Biochemist: Which surface of this Hyphomicrobiales response regulator does the nanobody cover?

The target: MIGRRILIVEDEYLLAEDLRRYLVLAGAVVVGPAPRLGRAQALIADEAQIDAAVLDVNLAGEPVFPVAEALAVRDVPFVFVSGFDRSTLPPSLSERPLLQKPVDFETLRQVLTDLLRERQEAGPRGETR

The starting nanobody: QVQLQESGGGLVQAGGSLRLSCAASGNIISTNPSGWYRQAPGKEREFVAGIISDSFTLYADSVKGRFTISRDNAKNTVYLQMNSLKPEDTAVYYCAVLTGIGRSNPDDSAYWGQGTQVTVSS

Modelled complex:
Amino acid sequence: MIGRRILIVEDEYLLAEDLRRYLVLAGAVVVGPAPRLGRAQALIADEAQIDAAVLDVNLAGEPVFPVAEALAVRDVPFVFVSGFDRSTLPPSLSERPLLQKPVDFETLRQVLTDLLRERQEAGPRGETR
Amino acid sequence: QVQLQESGGGLVQAGGSLRLSCAASGNIISTNPSGWYRQAPGKEREFVAGIISDSFTLYADSVKGRFTISRDNAKNTVYLQMNSLKPEDTAVYYCAVLTGIGRSNPDDSAYWGQGTQVTVSS
């Protein structure tokens, strides 16, 4: 993860700080943490480079899904963290990687490493059949 | 079942303007994020602009201040207004509507248009 820019969207201060410290020790540059939807949206609109993101599904009563959609439009990979299973996600997002809390940081590192390795975009799809 | 058709491309002089349209055959524009992407010969496809909602739009740094994405939900159409065009903007432009971000088959995660050529001469 050396030099990779990772957005953290997480409203729980202690978890957000633990995530930040862990990713910095792994060599990443942390964008955020963003504790609220509006801050996350501003970061996505303003930051030229975001390589991957960690998104808490339970963001202080705010819907995280506009953040996920913005990242998808920018072709930025992300992983959800949640105290719940996938049933709390809309169908359009339900197949994204999800880690249950309490977060195993080594598992998170591995998921992010895999996402960063595989972020290469597919070519344009022009055929409709 | 849904098809996307881009239009509005063509040849234009540097400093000129073009407006691209992306019409959807189904009612998918108002409820899904949309984007414009471009690919120049020998280069990878790159993000140009996205619309998440009418109040949340995104732009690549290279086009900020020159390009504007918008949509007309009643017409199921997404637009890209391109002003102050430069030779570097020459590319095939594609629209996409992202309806299934997490689907198991990547080919089912978005609808893509066939592309429209934009050529900016100096």

Structural biologist: Mainly the target helix carrying E69, A70, A72, V73 and R74, flanked by a helix bearing Q41, I44 and A45 and a loop around S92. Structures and binding outcomes here are all computed rather than measured. Numbering is sequential along each chain, with no antibody scheme.

Biochemist: The first design is L58V/R103S/S104R/D107E. Binder L58, in CDR2, rests against target I44, A45, A70 and R74. In CDR3, R103 and S104 graze target E95, and D107 has no steady partner. How would you describe the predicted impact on binding?

Structural biologist: Strongly negative, with no reliable placement of the binder. Valine may be too short for that largely nonpolar patch, but the edits can't be separated.

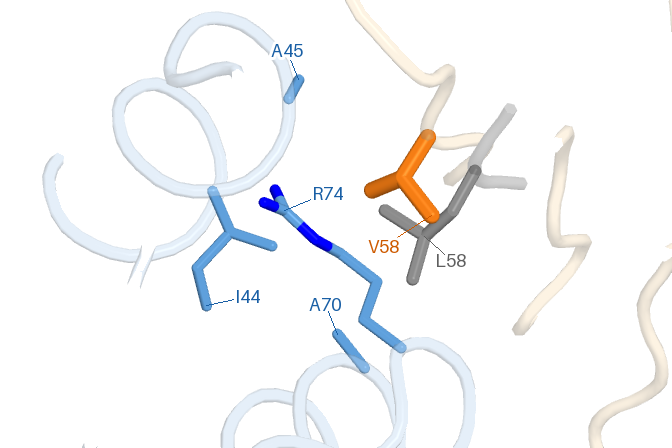
L58V beside target I44, A45, A70 and R74, with the old side chain gray, the new one orange and target residues blue. These views use one predicted model apiece and draw its polar contacts as dashes; some don't hold up in repeat predictions, and the text doesn't count them.

Biochemist: Take P33R/S34L/S104Y/D107Q instead. In CDR1, P33 lies against target E69 and V73, and S34 brushes V73. Is predicted binding lower or higher?

Structural biologist: Much lower, and the docking is uncertain. Larger CDR1 side chains might crowd the helix, though no single edit can be blamed.

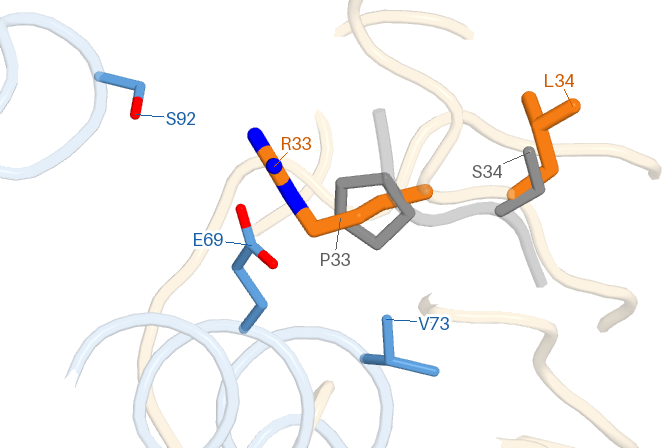
P33R/S34L overlaid on the parent's pose, near target E69, V73 and S92.

Biochemist: F56, in CDR2, contacts target Q41 and A70. Is it true that F56L would leave binding unaffected?

Structural biologist: No, predicted binding drops sharply, and no convincing complex forms. Leucine is also hydrophobic, so I infer that the ring's breadth matters for bridging the two helices.

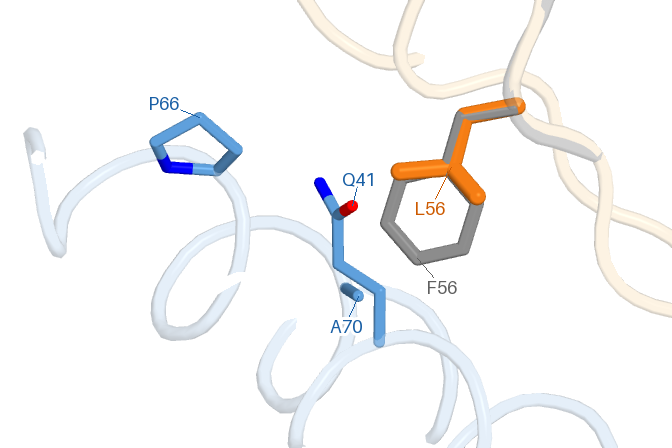
F56L overlaid on the parent's pose, near target Q41, P66 and A70.

Biochemist: Consider P33L/L58Y/I101V/G102A. Besides P33 and L58 on the helices, this changes CDR3's I101, which touches target E69, A72 and L93, and G102. Both make backbone hydrogen bonds with target S92. Is binding worse or better?

Structural biologist: Far worse in the prediction, without a trustworthy pose. Every edit reshapes a contacting residue, so any could be responsible. The start remains the parent sequence.

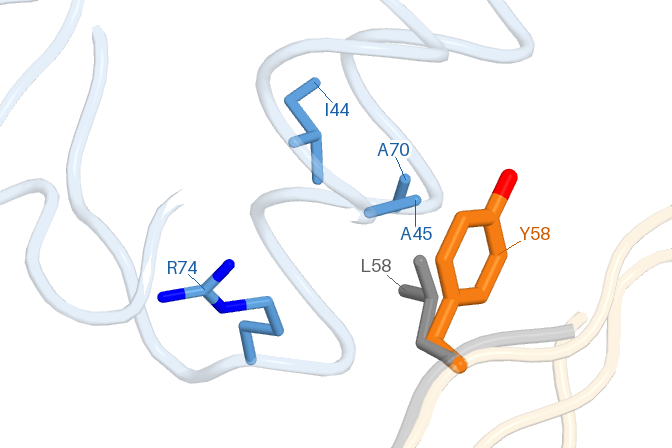
L58Y overlaid on the parent's pose, near target I44, A45, A70 and R74.

Biochemist: G100, in CDR3, only skims target S92. What impact would you expect from G100D?

Structural biologist: Positive, most likely, and it joins the parent sequence. Aspartate still only skims S92, but neighboring I101 gains contact with target A68. The benefit may be indirect, through the loop's shape.

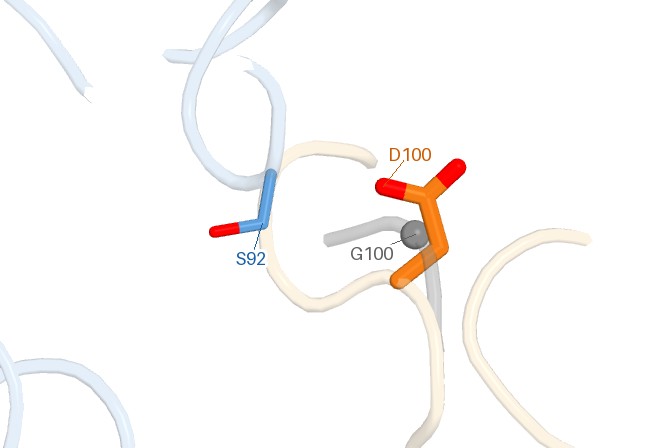
G100D beside target S92.

Biochemist: In this parent sequence, R103 forms a salt bridge with target E95, and its backbone hydrogen-bonds to target R96. Is modelled binding lower or higher after R103Y?

Structural biologist: Much lower, with no dependable pose. Tyrosine has no positive charge to pair with E95, which plausibly loosens CDR3.

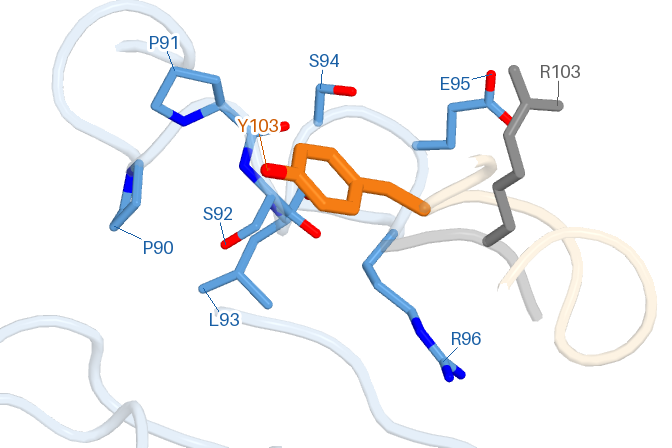
R103Y overlaid on the parent's pose, near the target stretch from P90 to R96.

Biochemist: Since D100 makes such light contact with target S92, would D100T leave binding unaffected?

Structural biologist: No, binding is predicted to drop. Threonine touches S92 just as lightly, but G102 loses its backbone hydrogen bonds with target S92 and R96, and the R103 salt bridge disappears. Position 100 seems to influence how its neighbors sit.

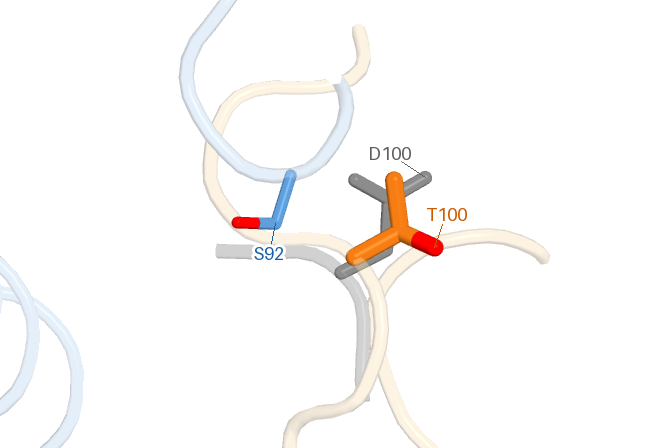
D100T beside target S92.

Biochemist: How about F56M/D100G/R103N/S104G? F56 bridges the helices, D100 grazes target S92, R103 pairs with E95, and S104 lightly meets target D75 and R96. Worse or better?

Structural biologist: Predicted binding is far worse, and the binder's position is unresolved. Losing the ring and the charge fits earlier results, although their shares are unknown.

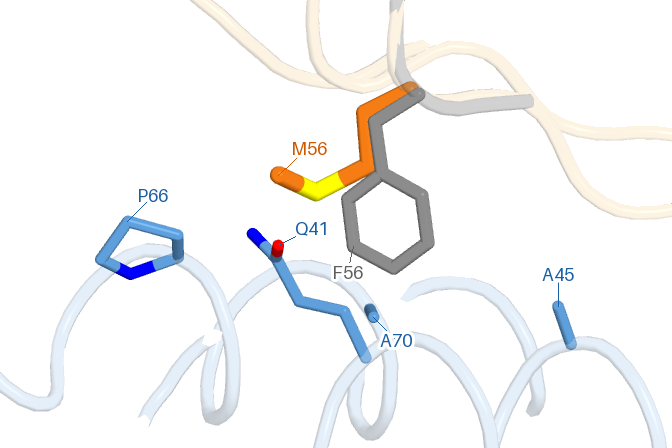
F56M overlaid on the parent's pose, near target Q41, A45, P66 and A70.

Biochemist: R103Q puts a long, neutral, polar side chain in place of target E95's salt-bridge partner. How would you describe its impact?

Structural biologist: Very negative, most likely, as no credible complex emerges. Glutamine can donate hydrogen bonds, so this result and tyrosine's suggest a need for arginine's charge or reach.

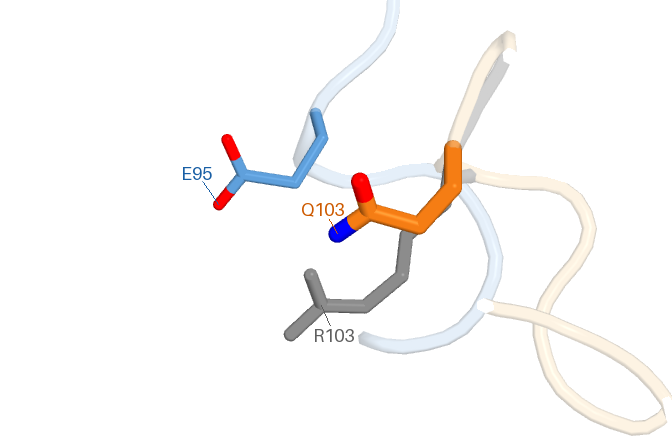
R103Q beside target E95.

Biochemist: D107 now makes only glancing contact with target E127. Is binding lower or higher after D107Q?

Structural biologist: Higher, by prediction, and the edit enters the parent sequence. Glutamine hydrogen-bonds to the backbone of target A72 and V73 and leans on D75, while binder P106 gains contact with target A72 and R96. A neutral amide probably suits the helix end, where it can donate to exposed carbonyls without repelling D75.

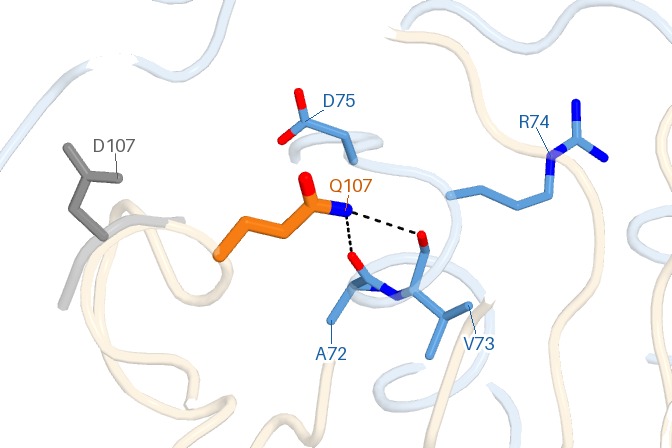
D107Q near target A72, V73, R74 and D75, with the old binder overlaid on the new pose.

Biochemist: Now P33H/F56M/L98G/D108E. P33 touches target E69 and V73, and F56 touches Q41, P66 and A70. In CDR3, L98 covers target A72 and V73, while D108 has no regular contact. Would binding be unaffected?

Structural biologist: No, it is expected to fall steeply, with no well-defined pose. Glycine strips away a side chain covering the helix, but the edits at 33 and 56 are suspects too.

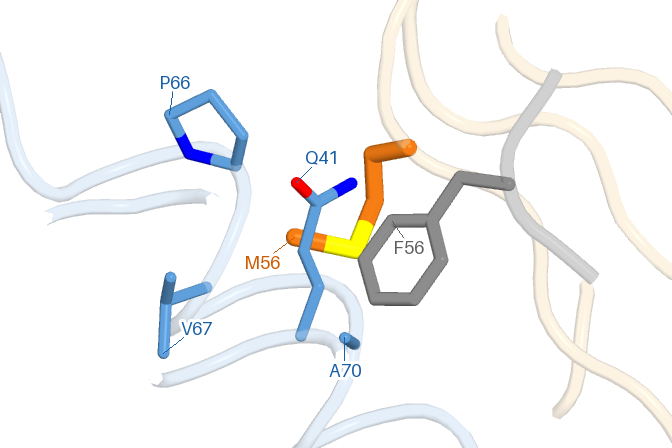
F56M beside target Q41, P66, V67 and A70.

Biochemist: S34 just brushes target V73. Is binding worse or better with S34P?

Structural biologist: Much worse, the prediction says. Proline has no lasting target contact. I101 picks up target F65, but P106 leaves R96 and Q107 loses its hydrogen bond to A72. A second consecutive proline may distort the backbone and shift CDR3.

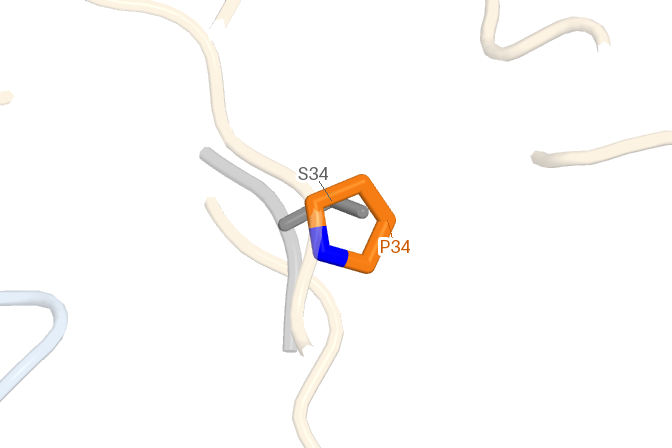
S34P, with no target residue close enough to be drawn.

Biochemist: Next is L98Y/D100G/D108E/S109R. L98 covers target A72 and V73, D100 grazes S92, and neither D108 nor S109 steadily touches the target. What is the likely impact?

Structural biologist: Positive for predicted binding, so this becomes the parent sequence. Y98 keeps both contacts and adds a hydrogen bond to V73's backbone. G100 and E108 have no steady partners, and R109 lies against target R96 despite their like charges. S104 gains hydrogen bonds to target E95, while R103 loses its bond to R96 and P106 leaves A72 and R96. Tyrosine's combination of ring and hydroxyl may help, but the credit belongs to the set.

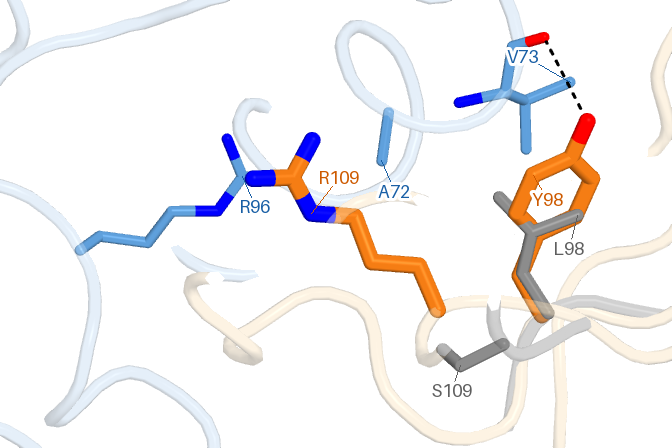
L98Y/S109R beside target A72, V73 and R96.

Biochemist: I101 now nestles among target A68, E69, A72 and L93, with a backbone hydrogen bond to R96. Is predicted binding lower or higher after I101F?

Structural biologist: Far lower. Phenylalanine keeps those contacts except A72. G102's backbone bond switches from target E95 to R96, and binder E108 comes near the like-charged E95. The ring is probably too bulky to sit there without displacing the loop.

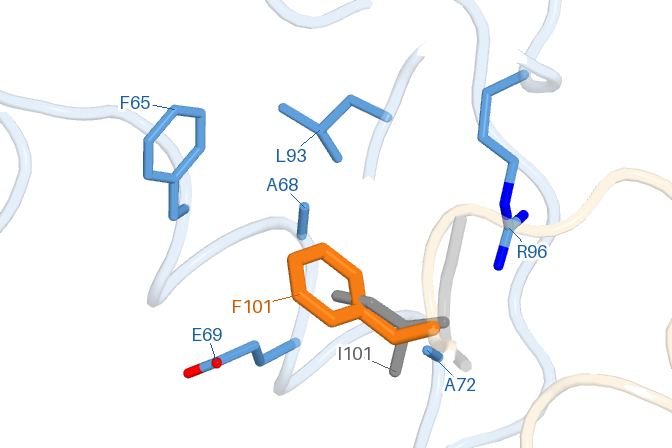
I101F among target F65, A68, E69, A72, L93 and R96.

Biochemist: Y98 covers target A72 and V73 and hydrogen-bonds to V73's backbone. Is it true that Y98V would leave binding unaffected?

Structural biologist: No, modelled binding drops greatly. Valine hardly reaches A72 and loses V73. S104 also loses a hydrogen bond to target E95, which E108 again approaches. Leucine and tyrosine both covered this spot, so length appears important.

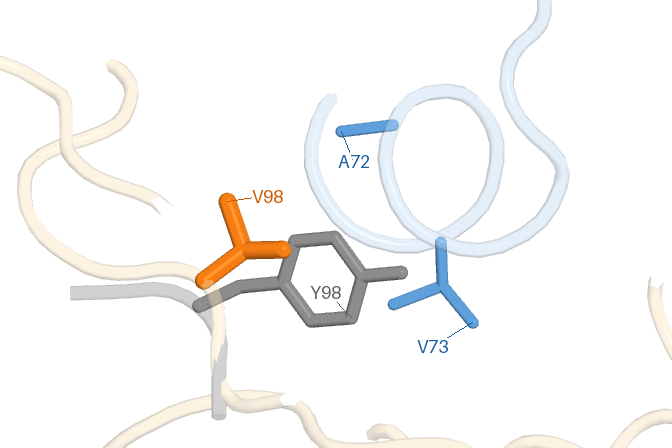
Y98V beside target A72 and V73.

Biochemist: And P33L/S34L/I52F/I101V? P33 and S34 face target V73, I52 in CDR2 touches target E69, A70 and V73, and I101 sits between the helix and L93. Worse or better?

Structural biologist: Far worse by prediction, with no reliable docking. Extra bulk around V73 could crowd the helix, and valine could underfill I101's site, but neither effect is isolated.

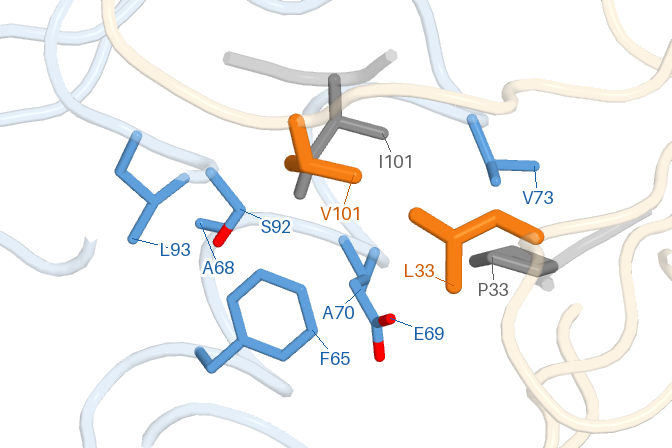
I101V/P33L overlaid on the parent's pose, near target F65, A68, E69, A70, V73, S92 and L93.

Biochemist: Which design comes out best overall?

Structural biologist: The one carrying L98Y/D107Q/D108E/S109R, with position 100 back to glycine. It is predicted to bind far better than the start, with a confidently modelled interface.

Its sequence: QVQLQESGGGLVQAGGSLRLSCAASGNIISTNPSGWYRQAPGKEREFVAGIISDSFTLYADSVKGRFTISRDNAKNTVYLQMNSLKPEDTAVYYCAVYTGIGRSNPQERAYWGQGTQVTVSS

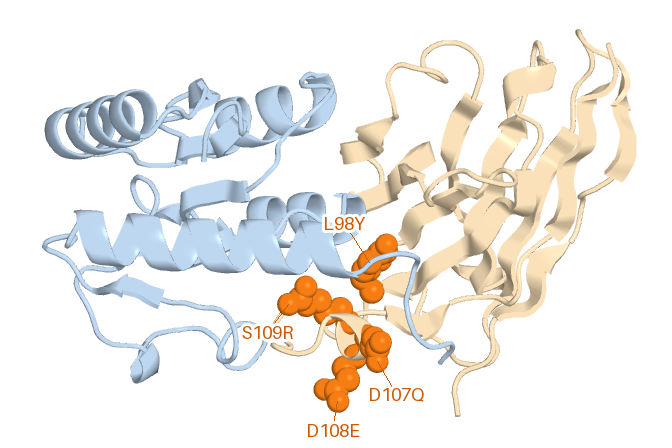
The final complex, with the target pale blue, the binder pale orange and side chains that differ from the start as orange spheres.

Biochemist: So what does this target want from a binder?

Structural biologist: The predictions favor close-fitting, mostly nonpolar cover over the helices: binder P33, I52 and L58, an aromatic ring at 56, isoleucine at 101, and a long side chain at 98, tyrosine in the best design. P33, I52 and L58 changed only in groups, so their individual needs are less certain. The framework contributes too, with F47 on target V73 and R74, Y37 and K64 bonding to target backbone, R45 pairing with D75, and W112 against R125.

At the target's loop, they favor arginine at 103 opposite E95, supported by hydrogen bonds from G102 and S104. Glutamine is preferred to aspartate at 107, although it isn't among the best design's main contacts. They disfavor smaller side chains at 56 and 98, a ring at 101, neutral replacements at 103, threonine at 100 and proline at 34. Those last two show that even residues hardly touching the target can unsettle the contacts around them.